The surface that this antibody Fv covered on its target, the ribosomal subunit interface protein from Actinomycetes, was mostly helical, with a few loop residues alongside. It was rich in arginine, but it also offered tyrosine rings and small nonpolar side chains.

Target sequence: MDYIQVSLAEAIPEQARDYASARIGSLDRYAPERIDFAWVNLTSDKAVIHAHARFDLKWVEVQAYAEANTVTEVIDLLRERMRRQLVSMHN

Starting Fv: VH: QVQLVQSGAEVKKPGASVKVSCKAFGYTFTDSVIHWVRQAPGQGLEWVGWINIIFGKTNYAQKFQGRVTMTRDTSISTAYMELSRLRSDDTAVYYCAREPFGDDRLDIWGQGTMVTVSS VL: DIQMTQSPSSVSASVGDRVTIACRASESIFKLLNWYQQRPGKAPQLLIYAASNLQSGVPSRFSGSGSGTDFTLTINSLQPEDFATYYCQQSFLDPWTFGGGTKLEIK

Here is the predicted structure of the unmutated complex.
């Protein structure tokens, strides 16, 4: 995907790339305009996985952070937090 | 009493266009994405595309790109799908279905609109 | 595109039976799989979303399981109203794709 980049720390399973790319990328459906660039980063500290995302829209950026004990859980939580911000832009 | 109500059956000749309407009741129309799915007689379900209601953004399956246009009118809570340059293999029931924002599922379906394309 | 394969294409069963329907994706869709029921002449209705979550108002005799590429819909203690066609559908990537359907017929 040309406008989504996924960065995984070494300890994160490579399967997380496809899940993060698809789940975060699907948020384009709810954005008010084209997302120019999307970035997702996953790291781990012991059993806790940390996830950050940023969308660059034309006039604004949207960012969120989440923590969870599994890759799918942290990406799903991150997705929900990003979704709420995109929906709030309906003003 | 959430529902989607579609326009009535259509009979068309090859080369014509058809526009199917889908009116929403009982929920905030702008909080949804409307998907269109078709089913040829005796066949399975085929995804056509979606329209985001609040922003009017669309995405179409590749086989329909260039022939389908999805629009909406938020003032009357109605989504539309127009399919042009009809052929006999476009004969199908066309459904609209709601995706609540972010839910990745089609929880409410319209009753379907039969479109028959015959010479 | 992600191909969805259902099996069997049809099954005959009696009221009270337990029936299992399989769905396989051509690549991992994680848990992003939905199940729909379509009675003859009616629109599809959502039964299960995200592989295992029961949609509101759907009887508890329906259940879903699986992740990755292999998924199952199970109907415990079939009722007369359960004789219909069942479709799986992946919601992981556009275009959303459906399985070919499984027709459940009364024996």
């Amino acid at each position: 995907m040309d406008y989504i980049q996924v960065s995984l720390a070494e300890a994160i399973p490579e399967q997380a790339r496809d899940y993060a790319s698809a789940r975060i990328g699907s948020l384009d459906r709810y954005a008010p305009e084209r997302i120019d660039f999307a970035w997702v980063n996953l790291t781990s500290d012991k059993a806790v996985i940390h996830a950050h995302a940023r969308f660059d829209l034309k006039w604004v950026e949207v960012q969120a952070y989440a923590e969870a004990n599994t890759v799918t859980e942290v990406i799903d939580l991150l997705r929900e937090r990003m979704r709420r911000q995109l929906v709030s832009m309906h003003n | 009493q959430v529902q989607l109500v579609q326009s009535g059956a259509e009979v068309k000749k090859p080369g014509a266009s058809v526009k199917v309407s889908c009116k929403a009741f009982g929920y905030t129309f702008t909080d949804s994405v409307i998907h269109w799915v078709r089913q040829a007689p005796g066949q399975g379900l085929e995804w056509v595309g979606w329209i985001n209601i609040i922003f009017g953004k669309t995405n179409y399956a590749q086989k329909f790109q260039g022939r389908v246009t999805m629009t909406r009118d938020t003032s009357i809570s109605t989504a539309y799908m127009e399919l042009s340059r009809l052929r006999s293999d476009d004969t199908a029931v066309y459904y609209c279905a709601r995706e609540p924002f972010g839910d990745d599922r089609l929880d409410i379906w319209g009753q379907g609109t039969m479109v028959t394309v015959s010479s | 595109d992600i191909q969805m394969t259902q099996s069997p294409s049809s099954v005959s069963a009696s009221v009270g039976d337990r029936v299992t329907i399989a769905c396989r994706a051509s690549e991992s869709i994680f848990k992003l799989l939905n199940w729909y029921q379509q009675r003859p002449g009616k629109a599809p209705q959502l039964l299960i979303y995200a592989a295992s979550n029961l949609q509101s108002g759907v009887p508890s005799r329906f259940s879903g399981s699986g992740s990755g590429t292999d998924f199952t819909l199970t109907i415990n203690s079939l009722q007369p109203e359960d004789f219909a066609t069942y479709y799986c559908q992946q919601s992981f990537l556009d275009p959303w794709t459906f399985g070919g359907g499984t027709k459940l017929e009364i024996k």

Every statement about binding here came from a prediction, and the structures too were computed rather than measured. Antibody residues carry H: for the heavy chain or L: for the light chain, while target residues have no prefix. Numbering runs sequentially along each chain and follows no antibody scheme. Each mutant was made from, and compared with, the best design so far, called the parent.

H:W50E with H:D104Q probably impaired binding. In CDR-H3, H:Asp104 had formed salt bridges with Arg23, Arg29 and Arg79, whereas neutral glutamine offered only hydrogen bonds to Arg23 and Arg79. In CDR-H2, H:Glu50 replaced tryptophan packing against Arg29 with a salt bridge, while nearby H:Lys57 lost its bridge to Asp28. The new charge pair apparently did not repay these losses, though neither mutation could be blamed alone.

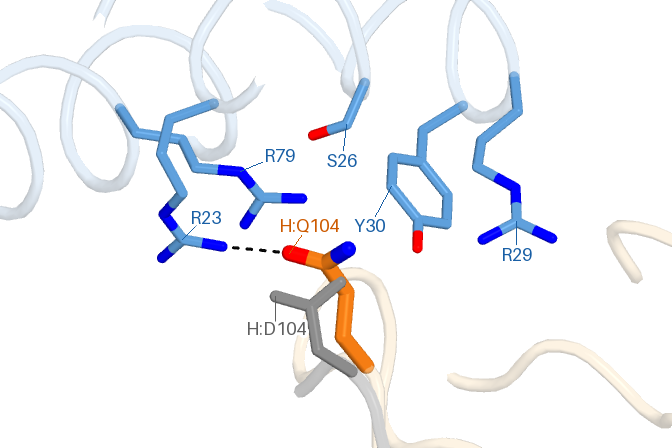
H:D104Q among Arg23, Arg29 and Arg79, with the old side chain in gray, the new one in orange and target residues in blue. Throughout, dashed lines are the polar contacts of just the one model drawn; a bond that most other predictions lack is treated as absent in the text.

Judged against the parent, the mutant carrying L:F30W and L:D94E had a firmer predicted hold on the target. In CDR-L1, L:Phe30 had rested against Tyr19 alone, but the larger tryptophan also reached Gln15 and Thr72. In CDR-L3, glutamate preserved the salt bridge that aspartate had made with Arg29. Broader aromatic packing was a plausible explanation, although the longer acid may have contributed. Both mutations were carried forward.

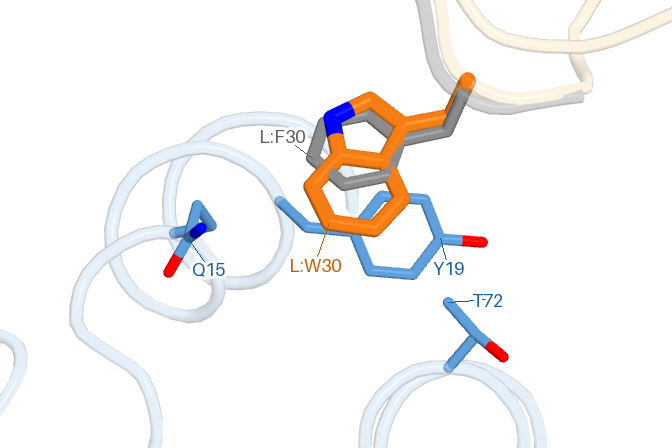
L:F30W beside Gln15, Tyr19 and Thr72.

Next came L:E94R, which gave a looser predicted binder than the parent. Reversing the charge exchanged the salt bridge to Arg29 for one to Asp28, and H:Lys57 lost its own bridge to that aspartate. The arginine seemed to compete for a partner that the heavy chain already served.

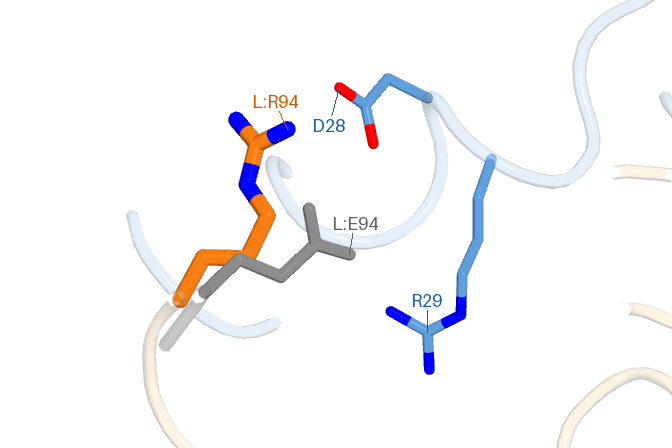
L:E94R beside Asp28 and Arg29.

The computed binding call for H:F55D with H:G102W was a large loss. H:Phe55 in CDR-H2 had lain against Ala31, Pro32 and His90, while aspartate only grazed Ala31 and Pro32. In CDR-H3, H:Gly102 had made only faint contact in this parent, and tryptophan packed against Arg83 with a backbone hydrogen bond to Arg79. Placing a charge on a largely nonpolar patch was probably costly, and losing glycine's flexibility may have added to the damage.

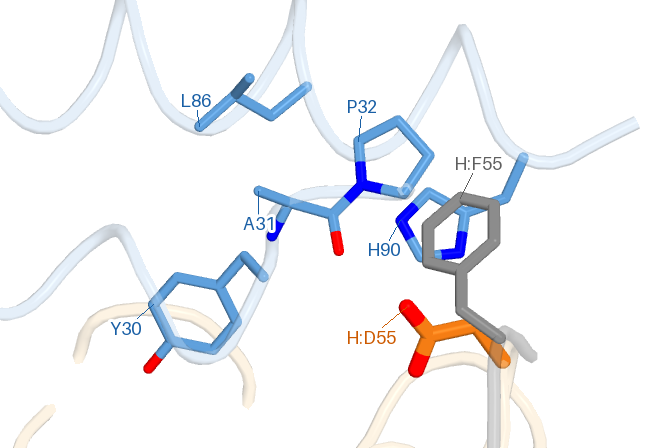
H:F55D near Ala31, Pro32 and His90.

For H:I54L, the predicted verdict was a gain. Isoleucine at this CDR-H2 position had touched His90, and leucine kept that contact while reaching Val87. H:Phe101 in CDR-H3 also gained packing against Arg83. Leucine is the same size as isoleucine but branches farther from the backbone, so the benefit probably came from shape. This mutant became the parent.

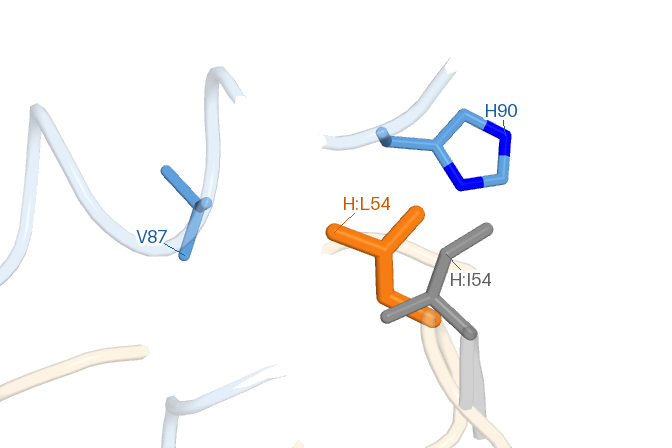
H:I54L beside Val87 and His90.

L:F92R was predicted to impair binding severely. The CDR-L3 phenylalanine had covered Tyr19, Ala22 and Arg23, but arginine merely brushed Ala22. Its neighbours changed too: L:Leu93 lost Ala22, and L:Trp30 traded Gln15 and Thr72 for Asp18 and Ala22. The ring appeared to seat the light chain on this helix, a job poorly suited to a positive charge near Arg23.

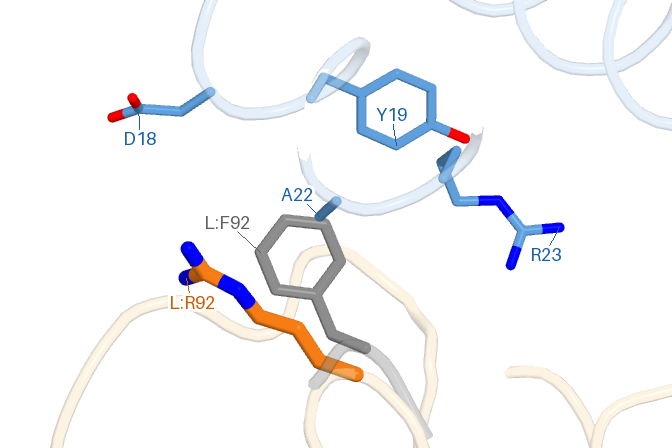
L:F92R near Tyr19, Ala22 and Arg23.

Compared with the parent, the H:L54S mutant had a looser modelled grip. Serine still met His90 but fell short of Val87, and adjacent H:Phe55 lost its contacts with Tyr30 and Val87. Although H:Phe101 picked up His90, a small polar side chain seemed unable to hold this hydrophobic cluster together.

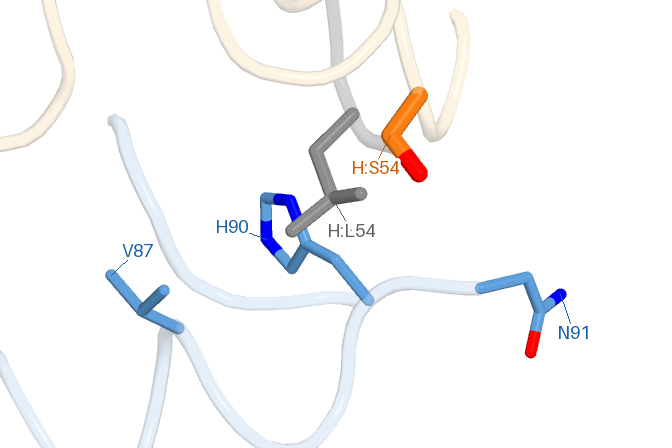
H:L54S near Val87, His90 and Asn91.

When H:N52V and L:W30S were evaluated together, the result was a far looser predicted binder. In CDR-H2, H:Asn52 had hydrogen bonded to the backbone of Arg29, whereas valine, with no polar side-chain group, could only lean against that residue. L:Ser30 gave up tryptophan's reach across Gln15, Tyr19 and Thr72, keeping just a trace of contact with Tyr19. H:Val33 in CDR-H1 also lost Arg29 and Tyr30. With both chains disturbed, the cost could not be apportioned.

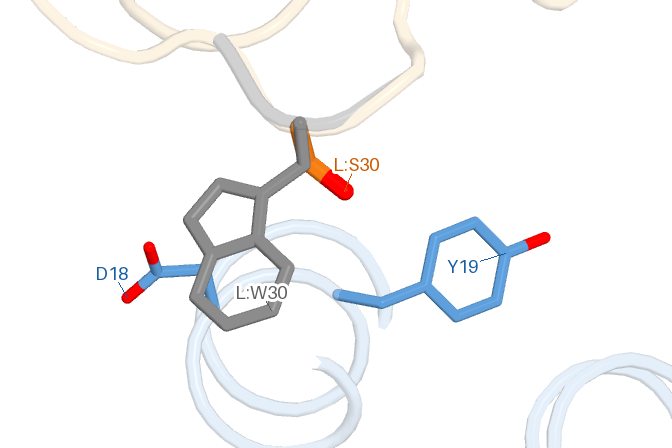
L:W30S near Asp18 and Tyr19, with the old binder laid onto the new pose.

The prediction for H:D104M was a large loss of binding. Methionine lay against Ser26 and Arg79 but could not replace aspartate's salt bridges to Arg23, Arg29 and Arg79. Farther off, H:Leu54 and H:Phe55 lost Val87, and H:Phe101 lost Arg83. This single mutation suggested that a negative charge among the arginines steadied much of the heavy-chain interface.

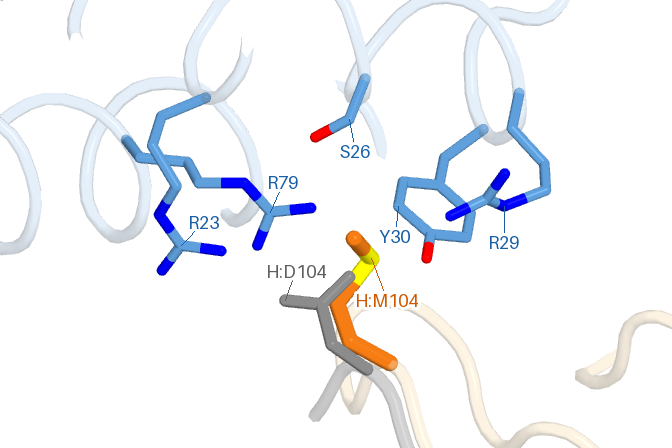
H:D104M among Arg23, Ser26, Arg29 and Arg79.

L:W30F with L:E94D drew a computed verdict of a loss. The pair restored the starting light chain, with phenylalanine touching Tyr19 but neither Gln15 nor Thr72, and aspartate still bridging to Arg29. L:Trp96 gained packing against Arg29, evidently too little to compensate. The preference for the tryptophan and glutamate pair thus held with H:Leu54 in place.

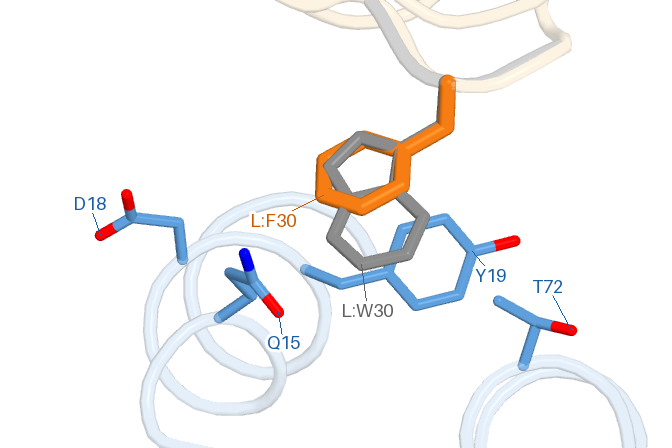
L:W30F near Gln15, Tyr19 and Thr72.

H:F55N was expected to weaken binding greatly. In this parent, phenylalanine had nestled among Tyr30, Ala31, Pro32, Val87 and His90. Asparagine instead hydrogen bonded to the backbone of Ala31 and Pro32, while H:Leu54 lost Val87. Even an uncharged polar residue that found partners fared badly, which pointed to the ring's broad nonpolar surface as the valuable feature.

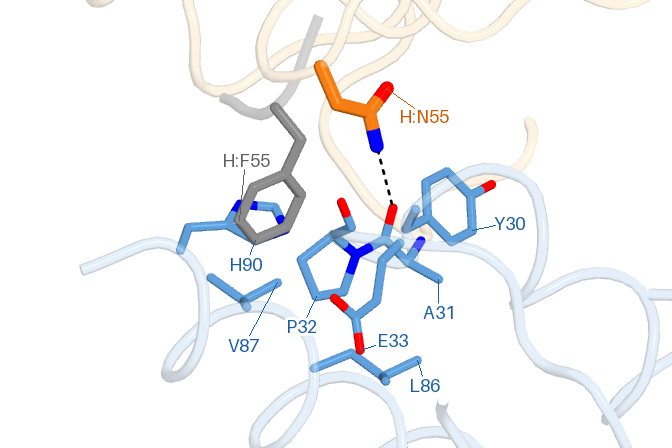
H:F55N among Tyr30, Ala31, Pro32, Val87 and His90.

Set against the parent, the L:W96Y mutant was predicted to hold the target more loosely. The CDR-L3 tryptophan had only skimmed Arg29, and tyrosine formed a hydrogen bond to it. However, packing disappeared between H:Val33 and Tyr30, H:Phe101 and Arg83, and L:Phe92 and Arg23. The larger ring may have supported the surrounding loops in a way its own target contact did not reveal.

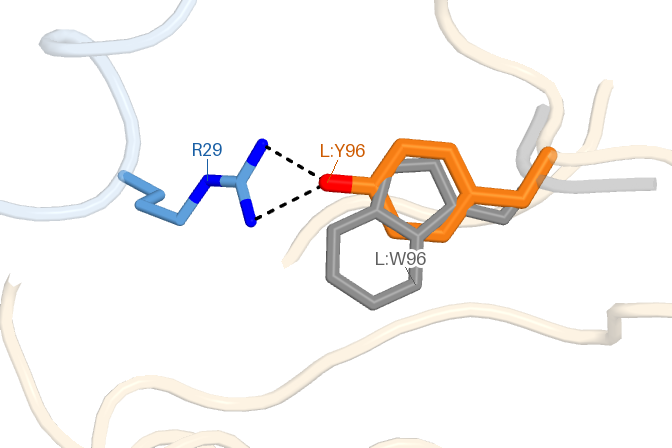
L:W96Y beside Arg29.

The next mutation, H:D103T, produced a tighter predicted binder than the parent. Aspartate and threonine alike scarcely reached Tyr30 from this CDR-H3 position. Elsewhere, H:Lys57 gained packing against Glu33 and L:Trp96 against Arg29, while L:Phe92 lost Arg23. These contacts did not clearly explain the improvement. The mutation was kept in the parent.

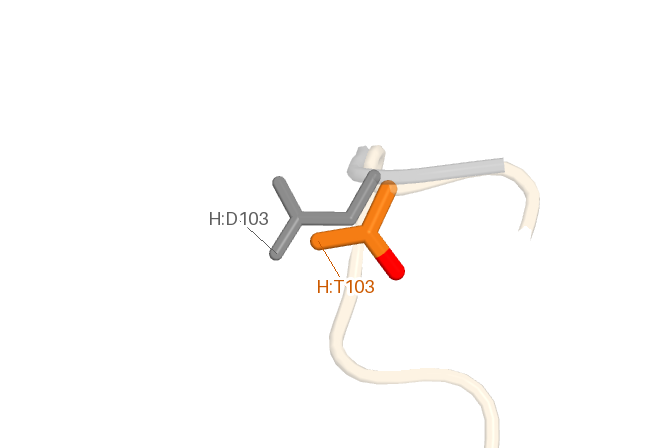
H:D103T, with no target residue close enough to be drawn.

The modelled binding call for H:W50L with H:G102S was a loss. Leucine still packed against Arg29, as tryptophan had, but H:Val33 no longer did. H:Gly102 had made backbone hydrogen bonds to Tyr30 and Arg79; serine kept the former, dropped the latter and bonded to Glu80 and Arg83. H:Lys57 also let go of Eu33's loop position. Thinner cover over Arg29 or an altered CDR-H3 backbone could have outweighed the new bonds.

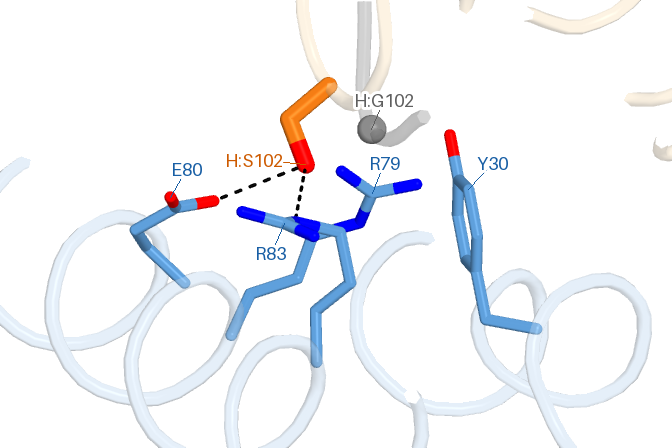
H:G102S among Tyr30, Arg79, Glu80 and Arg83.

For H:L54Y with L:E94R, the predicted verdict was a heavy loss. Tyrosine packed against His90 and bonded to its backbone but gave up leucine's contact with Val87, and H:Phe55 lost Tyr30 and Val87. L:Arg94 abandoned the salt bridge to Arg29 and found no stable partner. The charge reversal had already been unfavorable alone, and the bulky tyrosine may have compounded it.

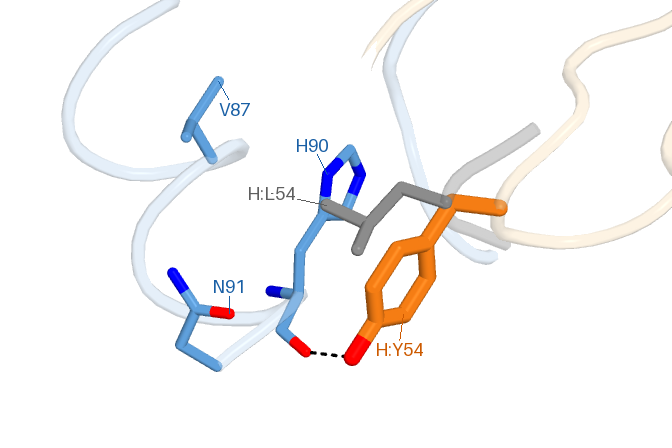
H:L54Y near Val87, His90 and Asn91.

H:K57I with H:F101I was predicted to impair binding. H:Lys57 had formed a salt bridge with Asp28 and hydrogen bonds to the backbone of Asp28 and Glu33, all of which isoleucine exchanged for packing against Pro32. H:Ile101 retained Tyr30 and Arg83 but lacked phenylalanine's reach to Val87. Either the missing polar links or the shorter hydrophobe could have been responsible.

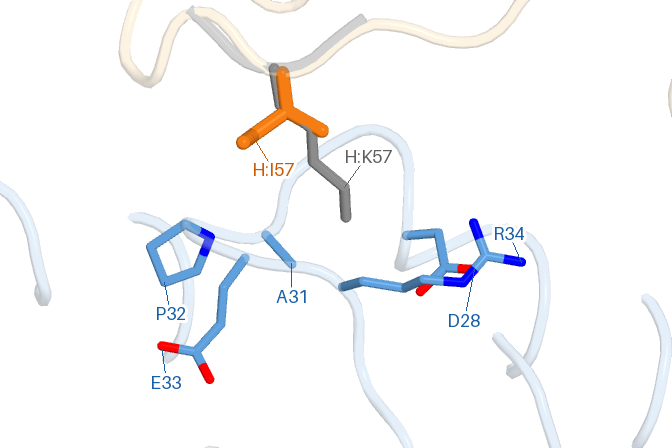
H:K57I near Asp28, Pro32 and Glu33.

Relative to the parent, the H:D104Y mutant's computed hold was far looser. Tyrosine hydrogen bonded to Ser26 and Arg79 and packed against both and Arg29, but aspartate's salt bridges were gone. H:Leu54 again lost Val87, and H:Phe101 lost Arg83. As with glutamine and methionine, neutral contacts seemed a poor substitute for charge at this site.

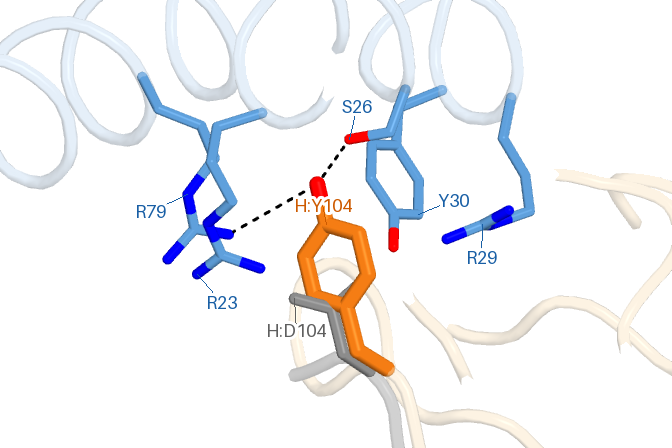
H:D104Y among Arg23, Ser26, Arg29 and Arg79.

The best design overall combined H:I54L, H:D103T, L:F30W and L:D94E. It was predicted to bind far better than the starting Fv, and its interface was modelled with confidence.

Final Fv: VH: QVQLVQSGAEVKKPGASVKVSCKAFGYTFTDSVIHWVRQAPGQGLEWVGWINILFGKTNYAQKFQGRVTMTRDTSISTAYMELSRLRSDDTAVYYCAREPFGTDRLDIWGQGTMVTVSS VL: DIQMTQSPSSVSASVGDRVTIACRASESIWKLLNWYQQRPGKAPQLLIYAASNLQSGVPSRFSGSGSGTDFTLTINSLQPEDFATYYCQQSFLEPWTFGGGTKLEIK

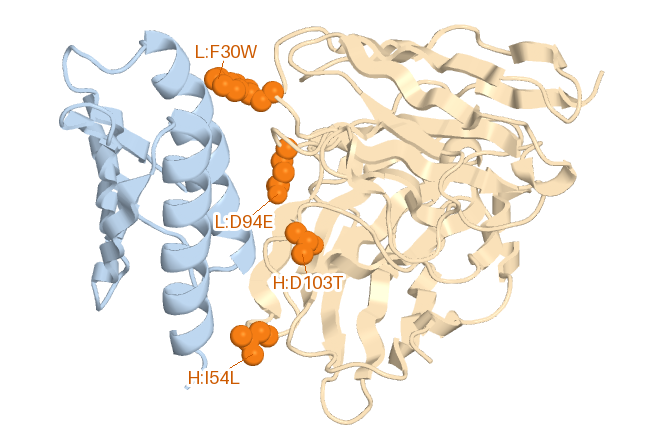
The whole final complex, with the target in pale blue, the binder in pale orange and the side chains that differ from the start as orange spheres.

Taken together, the predictions favored acids facing the target's arginines: H:Asp104 among Arg23, Arg29 and Arg79, with L:Glu94 and the unmutated H:Glu99 also pairing with Arg29. On either side they favored well-fitted hydrophobic groups. H:Phe55 and H:Leu54, joined by H:Phe101, covered the patch around Tyr30, Pro32, Val87 and His90, while L:Trp30 and L:Phe92 covered the helix around Tyr19. Tryptophan was preferred to tyrosine at L:96, and threonine to aspartate at H:103. The case for keeping H:Trp50, H:Asn52, H:Lys57, H:Phe101 and H:Gly102 rested only on paired mutations.

The predictions disfavored neutralizing H:104, placing arginine at L:92 or L:94, and putting small polar residues on the hydrophobic patches. New hydrogen bonds generally did not rescue a mutant that had surrendered a well-placed charge or a broadly packed ring.